# Antibody Fv design against an IS200/IS605 family transposase

The target was an IS200/IS605 family transposase from Bifidobacteriaceae.

Target sequence: MEPDEYKPKASAKVRTRYHIVLVTKYRKHALAGIEADVLDSIRDAERRSRFAIHRINTGDGNHVHMLVSIPPDMTISGTVSRIKQLTTRELWSKHPDHLKRYYWGKRHKLWSAGYYCETAGRNSESIVERYIDNQRQAEAIHPRH

Starting Fv, with its heavy chain (HC) and light chain (LC) each numbered sequentially: VH: QVQLQESGPGLVKPSETLSLTCTVSGFSIRLNNWHWVRQAPGKGLEWLGVIEIMGKTEYNTPFTSRLTISVDTSKNQFSLKLSSVTAADTAVYYCAREKNFYLDHWGQGTLVTVSS VL: EIVLTQSPDFQSVTPKEKVTITCRASQSVSKFLHWYQQKPDQSPKLLIKHAKTLESGIPSRFSGSGSGTDFTLTINSLEAEDAATYYCQQSYDITYTFGQGTKLEIK

A model of the two together, with the target as the first chain:
């Protein structure tokens, strides 16, 4: 038992896998009807970056759940920011009329601030549900037209 | 309503290629991830692999050299090819839809027997 | 590969009894553990998703618990129609795996 002696140089690099959830701004079902292009835009972001996305699932038109490997010299928050920036730009370019039905300001919105991230050993079901519920309550208090 | 139906030959000779197709109706194949799972007679479920959005595949380790999963979006179908089959590949083959990291819809299954 | 080990392999049970089936993972799968029921000559059917969320249309006598490495499927008052084989399955890793199955018979 030498827990610190075998830092996996043998694995050549340590890549940590994360389950990451992004939720649409105000939990609007803005992804409904454009899911294929949403997923394409996330894969485009992956192609331009050093992180790897092993699986993507969408649900209810209001969130994306990804299994992501991130190199040790990159941050989770930076990875998420990159995905949000690139997908927002691309999807507003492709679907401006669709997205205008949900987001009316001058700034092109798509994703809520923040993200859910889970690593091993946490009960991510309750954390994900709590994160989603908090966004629903924000929409109920501050609805947008 | 999402429905999945496996189709293909029920009998395949040893050393040949097992080829199956899953036809998806009531839902676009481009919107989810699609799996193949098999079950030898009297045995448990064995995951074979997945075809993901944009055509990326992942295969269970023992099958990486023999298994090909592909998709034909124009027909709303995805397919399995397993090469160099033996009697050990005799099984019921299921296709399944992944939603939110679980398999929520399964086909009825089709028995494939590998025999001379 | 993440190995899922179910216990017991087989159990003969009396209707109305409480039945408990366990699934142990070789490493943490967080909440990404799902339970399926397979009746003879039928396809598997999703019962419990993400450790403890009941799938729509599944009777409330079924429940799931656990996270990480140790998971339990419970049938609180067994009915004759519950005679089936039960599988746990993890989707935490890139490659998915199933437990070996637990067969329940009614006696």
């Amino acid at each position: 038992m030498e827990p610190d002696e075998y830092k996996p140089k043998a694995s050549a690099k340590v890549r940590t896998r994360y389950h990451i959830v992004l939720v649409t701004k105000y939990r609007k079902h803005a992804l409904a009807g454009i899911e294929a292009d949403v997923l394409d835009s996330i894969r485009d972001a992956e192609r331009r970056s050093r992180f790897a996305i092993h699986r993507i699932n969408t649900g209810d038109g209001n969130h994306v759940h990804m299994l992501v490997s991130i190199p040790p010299d990159m941050t989770i928050s930076g990875t998420v920011s990159r995905i949000k920036q690139l997908t927002t730009r691309e999807l507003w370019s492709k679907h401006p009329d669709h997205l205008k039905r949900y987001y009316w300001g001058k700034r092109h919105k798509l994703w809520s601030a923040g993200y859910y991230c889970e690593t091993a050993g946490r009960n991510s079901e309750s954390i994900v549900e709590r994160y989603i519920d908090n966004q629903r309550q924000a929409e109920a208090i501050h609805p947008r037209h | 309503q999402v429905q999945l139906q496996e189709s293909g030959p029920g009998l395949v000779k040893p050393s040949e290629t097992l080829s199956l197709t899953c036809t998806v109706s009531g839902f676009s194949i481009r919107l989810n991830n699609w799996h193949w799972v098999r079950q030898a007679p009297g045995k448990g479920l064995e995951w074979l692999g997945v075809i993901e959005i944009m055509g990326k595949t992942e295969y269970n380790t023992p099958f990486t050299s023999r298994l090909t999963i592909s998709v034909d979006t124009s027909k709303n179908q995805f397919s399995l090819k397993l090469s160099s089959v033996t009697a050990a590949d005799t099984a019921v083959y299921y296709c399944a839809r992944e939603k939110n990291f679980y398999l929520d819809h399964w086909g009825q299954g089709t028995l494939v027997t590998v025999s001379s | 590969e993440i190995v899922l080990t179910q216990s017991p392999d087989f159990q003969s049970v009396t209707p109305k009894e409480k039945v408990t089936i366990t699934c142990r993972a070789s490493q943490s799968v967080s909440k990404f553990l799902h339970w399926y029921q397979q009746k003879p000559d039928q396809s598997p059917k999703l019962l419990i998703k993400h450790a403890k969320t009941l799938e729509s249309g599944i009777p409330s006598r079924f429940s799931g618990s656990g996270s990480g490495t140790d998971f339990t499927l419970t049938i609180n008052s067994l009915e004759a129609e519950d005679a089936a084989t039960y599988y746990c399955q993890q989707s935490y890793d890139i490659t998915y795996t199933f437990g070996q199955g637990t067969k329940l018979e009614i006696k």

All structures and binding effects here came from computation rather than measurement.

Trial 1. The HC L31R + HC F101H + LC K31S + LC I94M variant, modelled with the target, was seemingly a far weaker binder than the starting design, which remained the incumbent. HC L31 had rested on target A36, HC F101 on target H19, R55, N57, H65 and L67, and LC I94 on target R17 and H54. LC K31 had no consistent partner. The variant could not be placed reliably, and no single replacement could be blamed.

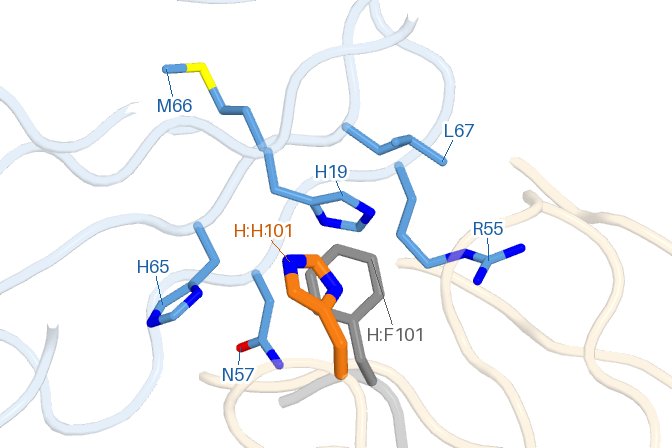
HC F101H, with the old side chain in gray, the new one in orange, and target H19, R55, N57, H65, M66 and L67 in blue. Dashes in these pictures mark polar contacts in a single prediction; the text counts only contacts that most of the models share.

Trial 2. HC F101H alone was predicted to be strongly unfavorable for binding. This CDR-H3 replacement was enough to leave the complex without a dependable pose. Histidine kept a ring, but a smaller, more polar one, which probably suited the surface around target H19, H65 and L67 poorly.

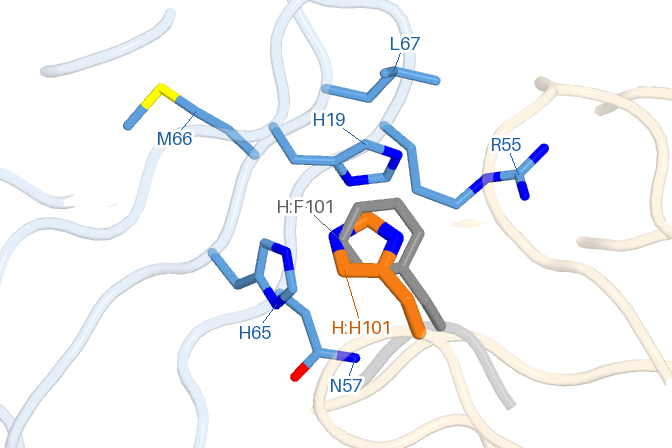
HC F101H among target H19, R55, N57, H65, M66 and L67.

Trial 3. HC F101Q sent predicted binding far below the incumbent's. Again no reliable complex emerged. A flexible amide failed as the polar ring had, suggesting that this site needed the broad hydrophobic face of phenylalanine.

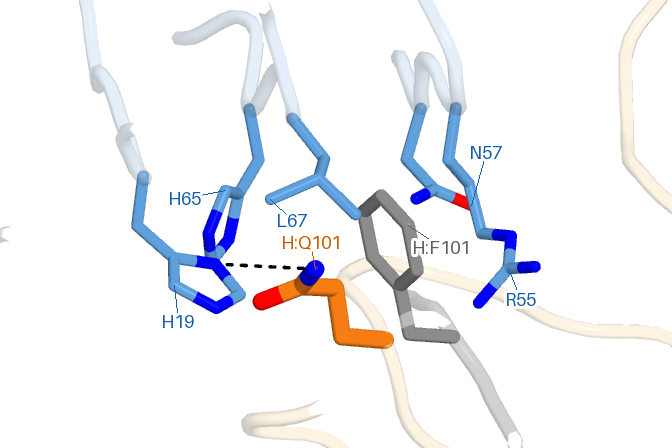
HC F101Q beside target H19, R55, N57, H65 and L67.

Trial 4. The computed consequence of HC R30I for complex formation was a loss. The CDR-H1 arginine had only grazed target A36 and L39, and isoleucine brushed A36 alone. The binder shifted, losing the packing of HC L31 on target A36 and of HC E98 on target R55. The faint contacts of HC R30 did not explain that movement.

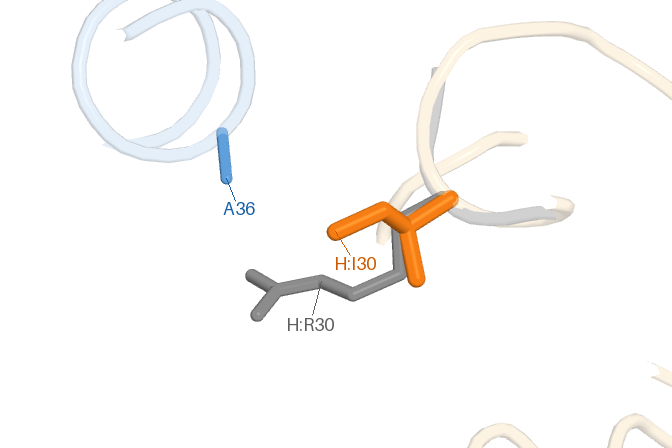
HC R30I near target A36, with the old binder laid onto the new pose.

Trial 5. The HC I53V + HC N100V + LC K52D + LC Y96I variant was modelled as a much weaker binder. The valines settled against target L39 and H65 respectively, while LC position 52 still had no steady partner. However, the backbone hydrogen bond from HC position 100 to target N57 disappeared, and LC I96 gave up the tyrosine's hydrogen bond and packing with target R55. These losses plausibly outweighed the additions, which included a salt bridge from HC E98 to target R55.

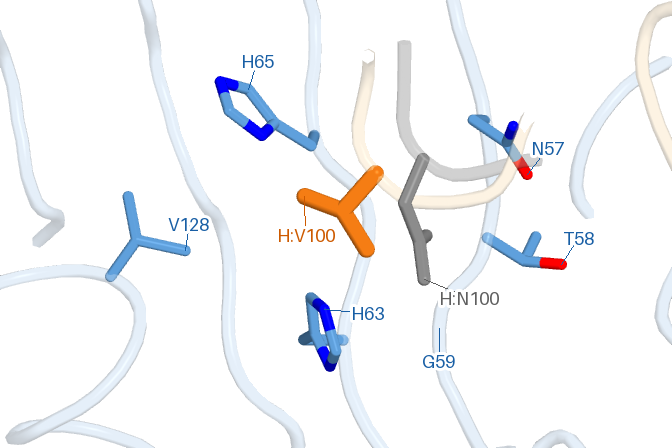
HC N100V beside target N57, T58, G59, H63 and H65.

Trial 6. LC F32Y was predicted to be neutral for binding and was not kept. The CDR-L1 ring still lay against target H19 and H65, and tyrosine added hydrogen bonds to target H65 and E118. These may only have repaid the cost of removing water from the polar groups.

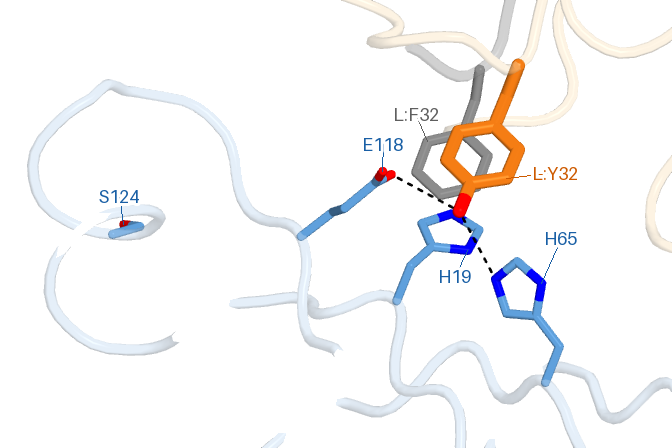
LC F32Y with target H19, H65, E118 and S124.

Trial 7. HC R30S + HC L31I + HC I53L + HC N100S left predicted binding about level with the incumbent, which stayed. In a shifted pose, HC S30 skimmed target A36, HC position 31 moved from target A36 to E35, and HC L53 leaned on target A36 and L39. HC S100 lost the backbone hydrogen bond to target N57. Gains and losses may have cancelled.

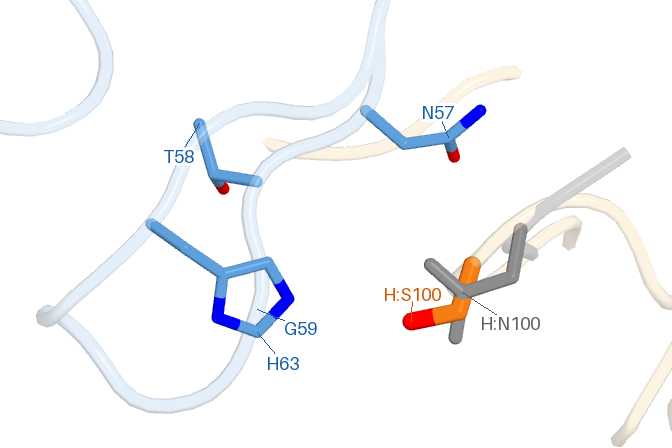
HC N100S near target N57, T58, G59 and H63.

Trial 8. HC I53T brought a computed gain in complex formation and became the incumbent. Isoleucine and threonine both made only glancing contact with target L39, so the contacts did not explain the gain. A smaller, polar side chain may have been easier to accommodate at this CDR-H2 position.

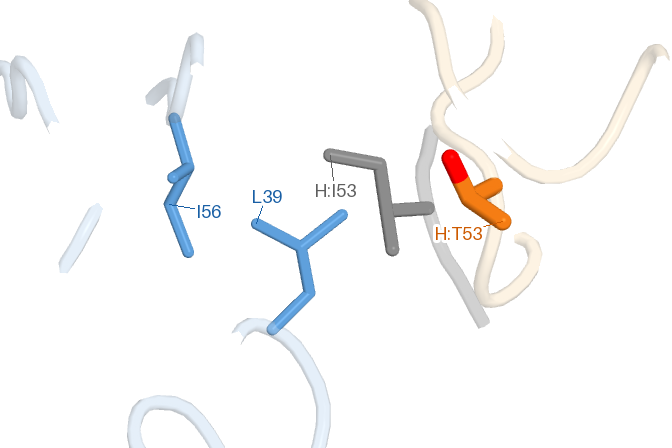
HC I53T beside target L39 and I56.

Trial 9. The HC V50Y + HC N100R + LC S30N + LC K31W variant, once modelled, appeared a far weaker binder. In the incumbent, HC V50 had lightly touched target R55, HC N100 and LC S30 had hydrogen-bonded to target N57 and E118 respectively, and LC K31 had no lasting contact. Three replacements added considerable bulk, but without a trustworthy pose, crowding remained a guess.

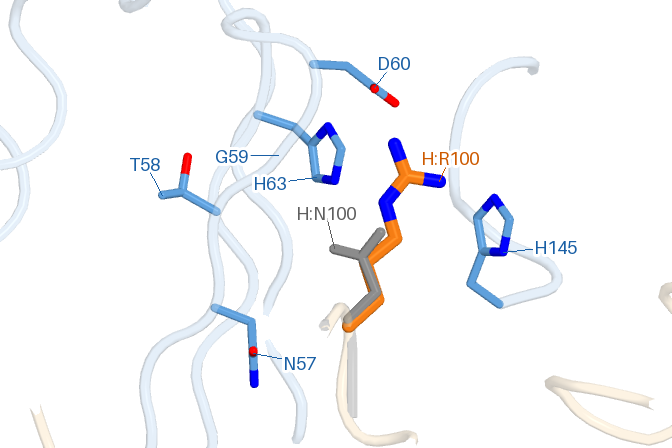
HC N100R, laid onto the earlier design's pose, near target N57, T58, G59, D60 and H63.

Trial 10. HC T53N + HC K56R + HC N100D + LC Y92S was predicted to be favorable for binding, and all four entered the incumbent. HC N53 now packed against target L39. Where lysine had only brushed the surface, HC R56 lay against target R43, despite their like charges, and formed a salt bridge with target E46. HC D100 kept the backbone bond to target N57 and added packing and a hydrogen bond with target H63. LC S92 shed the tyrosine's packing and its bonds to target T119 and A120, but retained the backbone bond to target H19. The new polar contacts were a plausible source of the gain, though no replacement was isolated here.

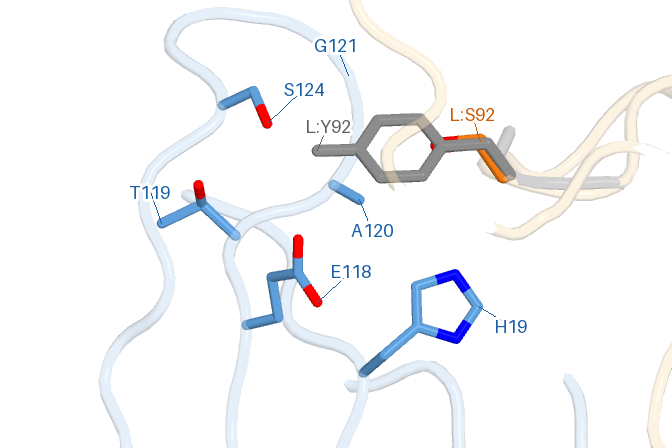
LC Y92S with target H19, E118, T119, A120, G121 and S124.

Trial 11. HC E98S lowered predicted binding relative to the new incumbent. Glutamate had lain along target R55 and N57 and hydrogen-bonded to the latter, which serine scarcely reached. Other binder residues picked up bonds to target N57 and H65, but HC N33 lost its bond to the target I56 backbone and HC R30 its salt bridge with target D40. Serine was probably too short to maintain the arrangement.

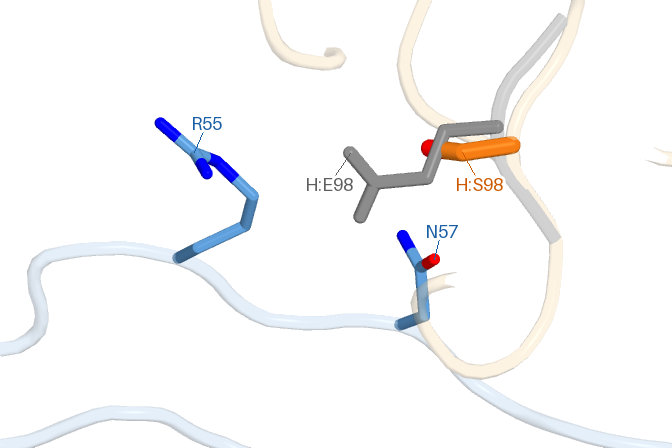
HC E98S beside target R55 and N57.

Trial 12. For HC D100N + LC S30Y + LC F32L + LC S92Q, the computed consequence was a large loss in complex formation. HC N100 engaged target H65 instead of H63, and LC Y30 traded a hydrogen bond to target E118 for packing. LC L32 no longer reached target H65, while LC Q92 lay on target R17 without the backbone bond to target H19. The binder shifted, and HC E98 and HC F101 both let go of target N57, suggesting that the disturbance reached the center of the interface.

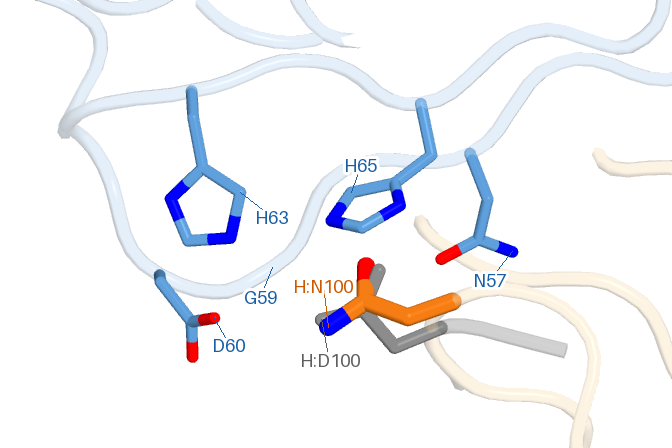
HC D100N among target N57, G59, D60, H63 and H65.

Trial 13. The HC E52Y + HC K99Y + HC F101S + LC F32Y variant was modelled as a far weaker binder. Its placement was too uncertain to assign new contacts. The replacements removed the charges behind salt bridges from HC E52 to target R43 and R55 and from HC K99 to target D60, along with the central ring. Trials 2 and 3 made HC F101S a likely contributor.

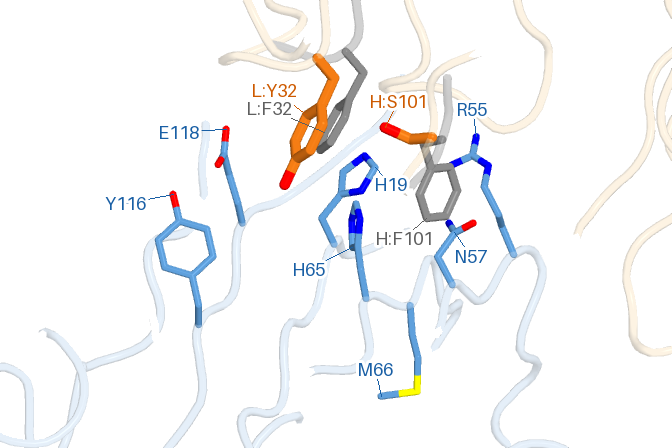
HC F101S + LC F32Y with target H19, R55, N57, H65 and E118.

Trial 14. HC N53T was predicted to be neutral for binding, so asparagine stayed. Both residues packed against target L39, although some contacts changed elsewhere. This reversal suggested that the gain in trial 10 lay among the other three replacements.

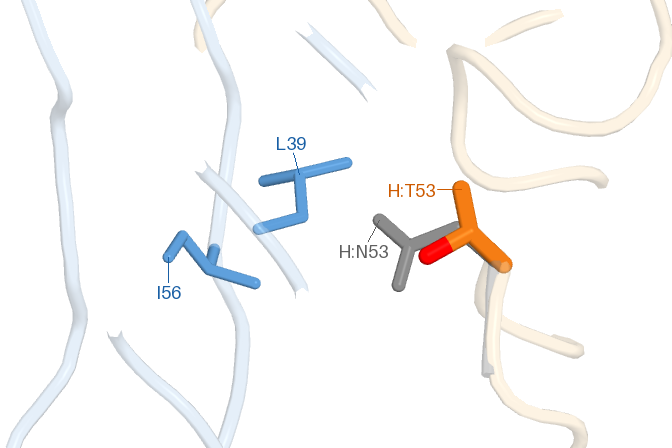
HC N53T beside target L39 and I56.

Trial 15. HC E98R + HC D100G + LC F32Y + LC S91G took predicted binding far down from the incumbent. HC R98 still hydrogen-bonded to target N57 but put a positive charge beside target R55, and HC G100 lost the contacts with target H63. LC Y32 added a bond to target H65, while LC position 91 still only grazed target H19. Charge repulsion and glycine-loosened loops were both plausible causes.

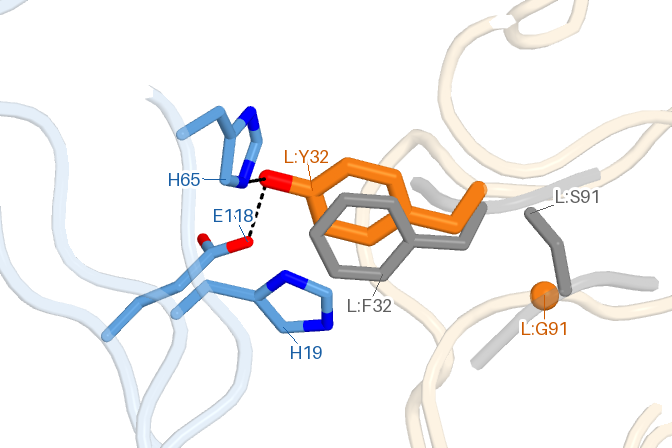
LC F32Y + LC S91G near target H19, H65 and E118.

Trial 16. LC F32Y made no appreciable difference to computed complex formation and was not kept. As in trial 6, it preserved the ring's packing and added hydrogen bonds to target H65 and E118. Elsewhere, LC Y96 gained packing on target R55 and LC S28 lost its bond to target S124.

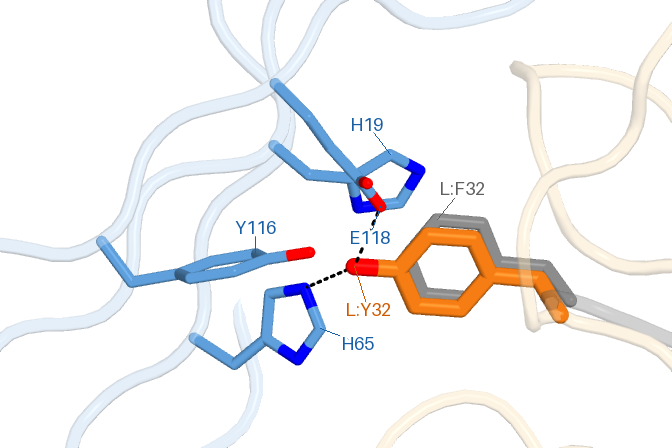
LC F32Y beside target H19, H65, Y116 and E118.

Trial 17. The HC E58D variant, modelled in the complex, seemed no different as a binder, and the incumbent stood. Aspartate formed a salt bridge with target R55, which glutamate had hardly touched. That arginine already had a partner in HC E52, so another may have added little.

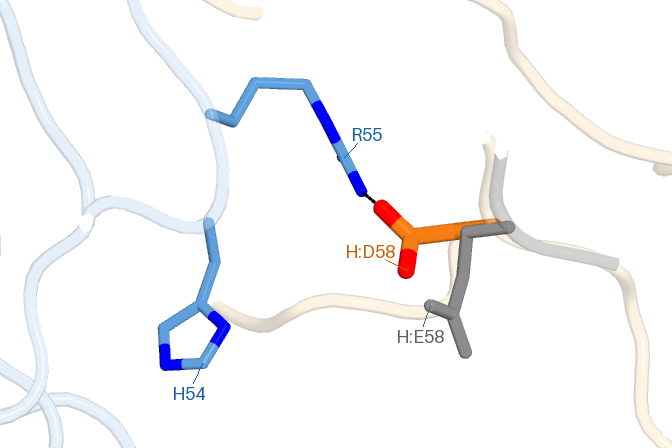
HC E58D near target H54 and R55.

The best design overall came from trial 10 and was predicted to bind far better than the start. It carried HC I53N (by way of threonine) + HC K56R + HC N100D + LC Y92S, and its interface was modelled with confidence.

Final sequence: VH: QVQLQESGPGLVKPSETLSLTCTVSGFSIRLNNWHWVRQAPGKGLEWLGVIENMGRTEYNTPFTSRLTISVDTSKNQFSLKLSSVTAADTAVYYCAREKDFYLDHWGQGTLVTVSS VL: EIVLTQSPDFQSVTPKEKVTITCRASQSVSKFLHWYQQKPDQSPKLLIKHAKTLESGIPSRFSGSGSGTDFTLTINSLEAEDAATYYCQQSSDITYTFGQGTKLEIK

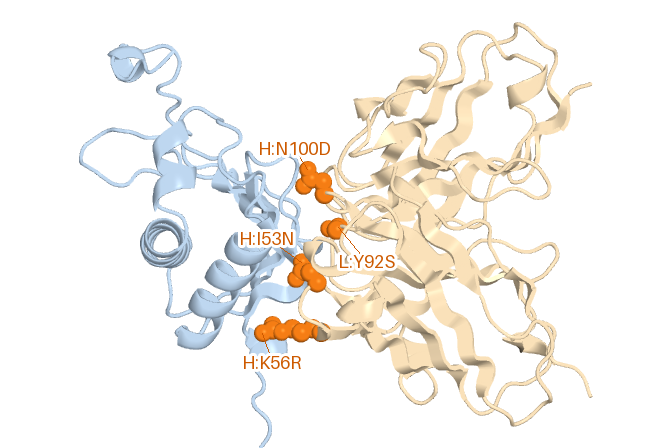
The whole final complex, with the target in pale blue, the binder in pale orange and side chains that differ from the start as orange spheres.

The predictions favored a binder centered on the target strands bearing H19, R55, N57, H65 and L67. They called for a hydrophobic aromatic ring at HC 101 and a long acidic side chain at HC 98. The best model also held target R55 with HC E52 and LC Y96, and target E118 with LC S30, although these were only replaced in combinations.

Around that center, the predictions favored threonine or asparagine at HC 53 and, as a group, arginine at HC 56 toward target E46, aspartate at HC 100 toward target H63 and serine at LC 92. Phenylalanine and tyrosine served about equally at LC 32. They disfavored polar replacements at HC 101, serine at HC 98, isoleucine at HC 30 and, less certainly, positive charge beside target R55. An extra hydrogen bond or salt bridge did not by itself ensure better predicted binding.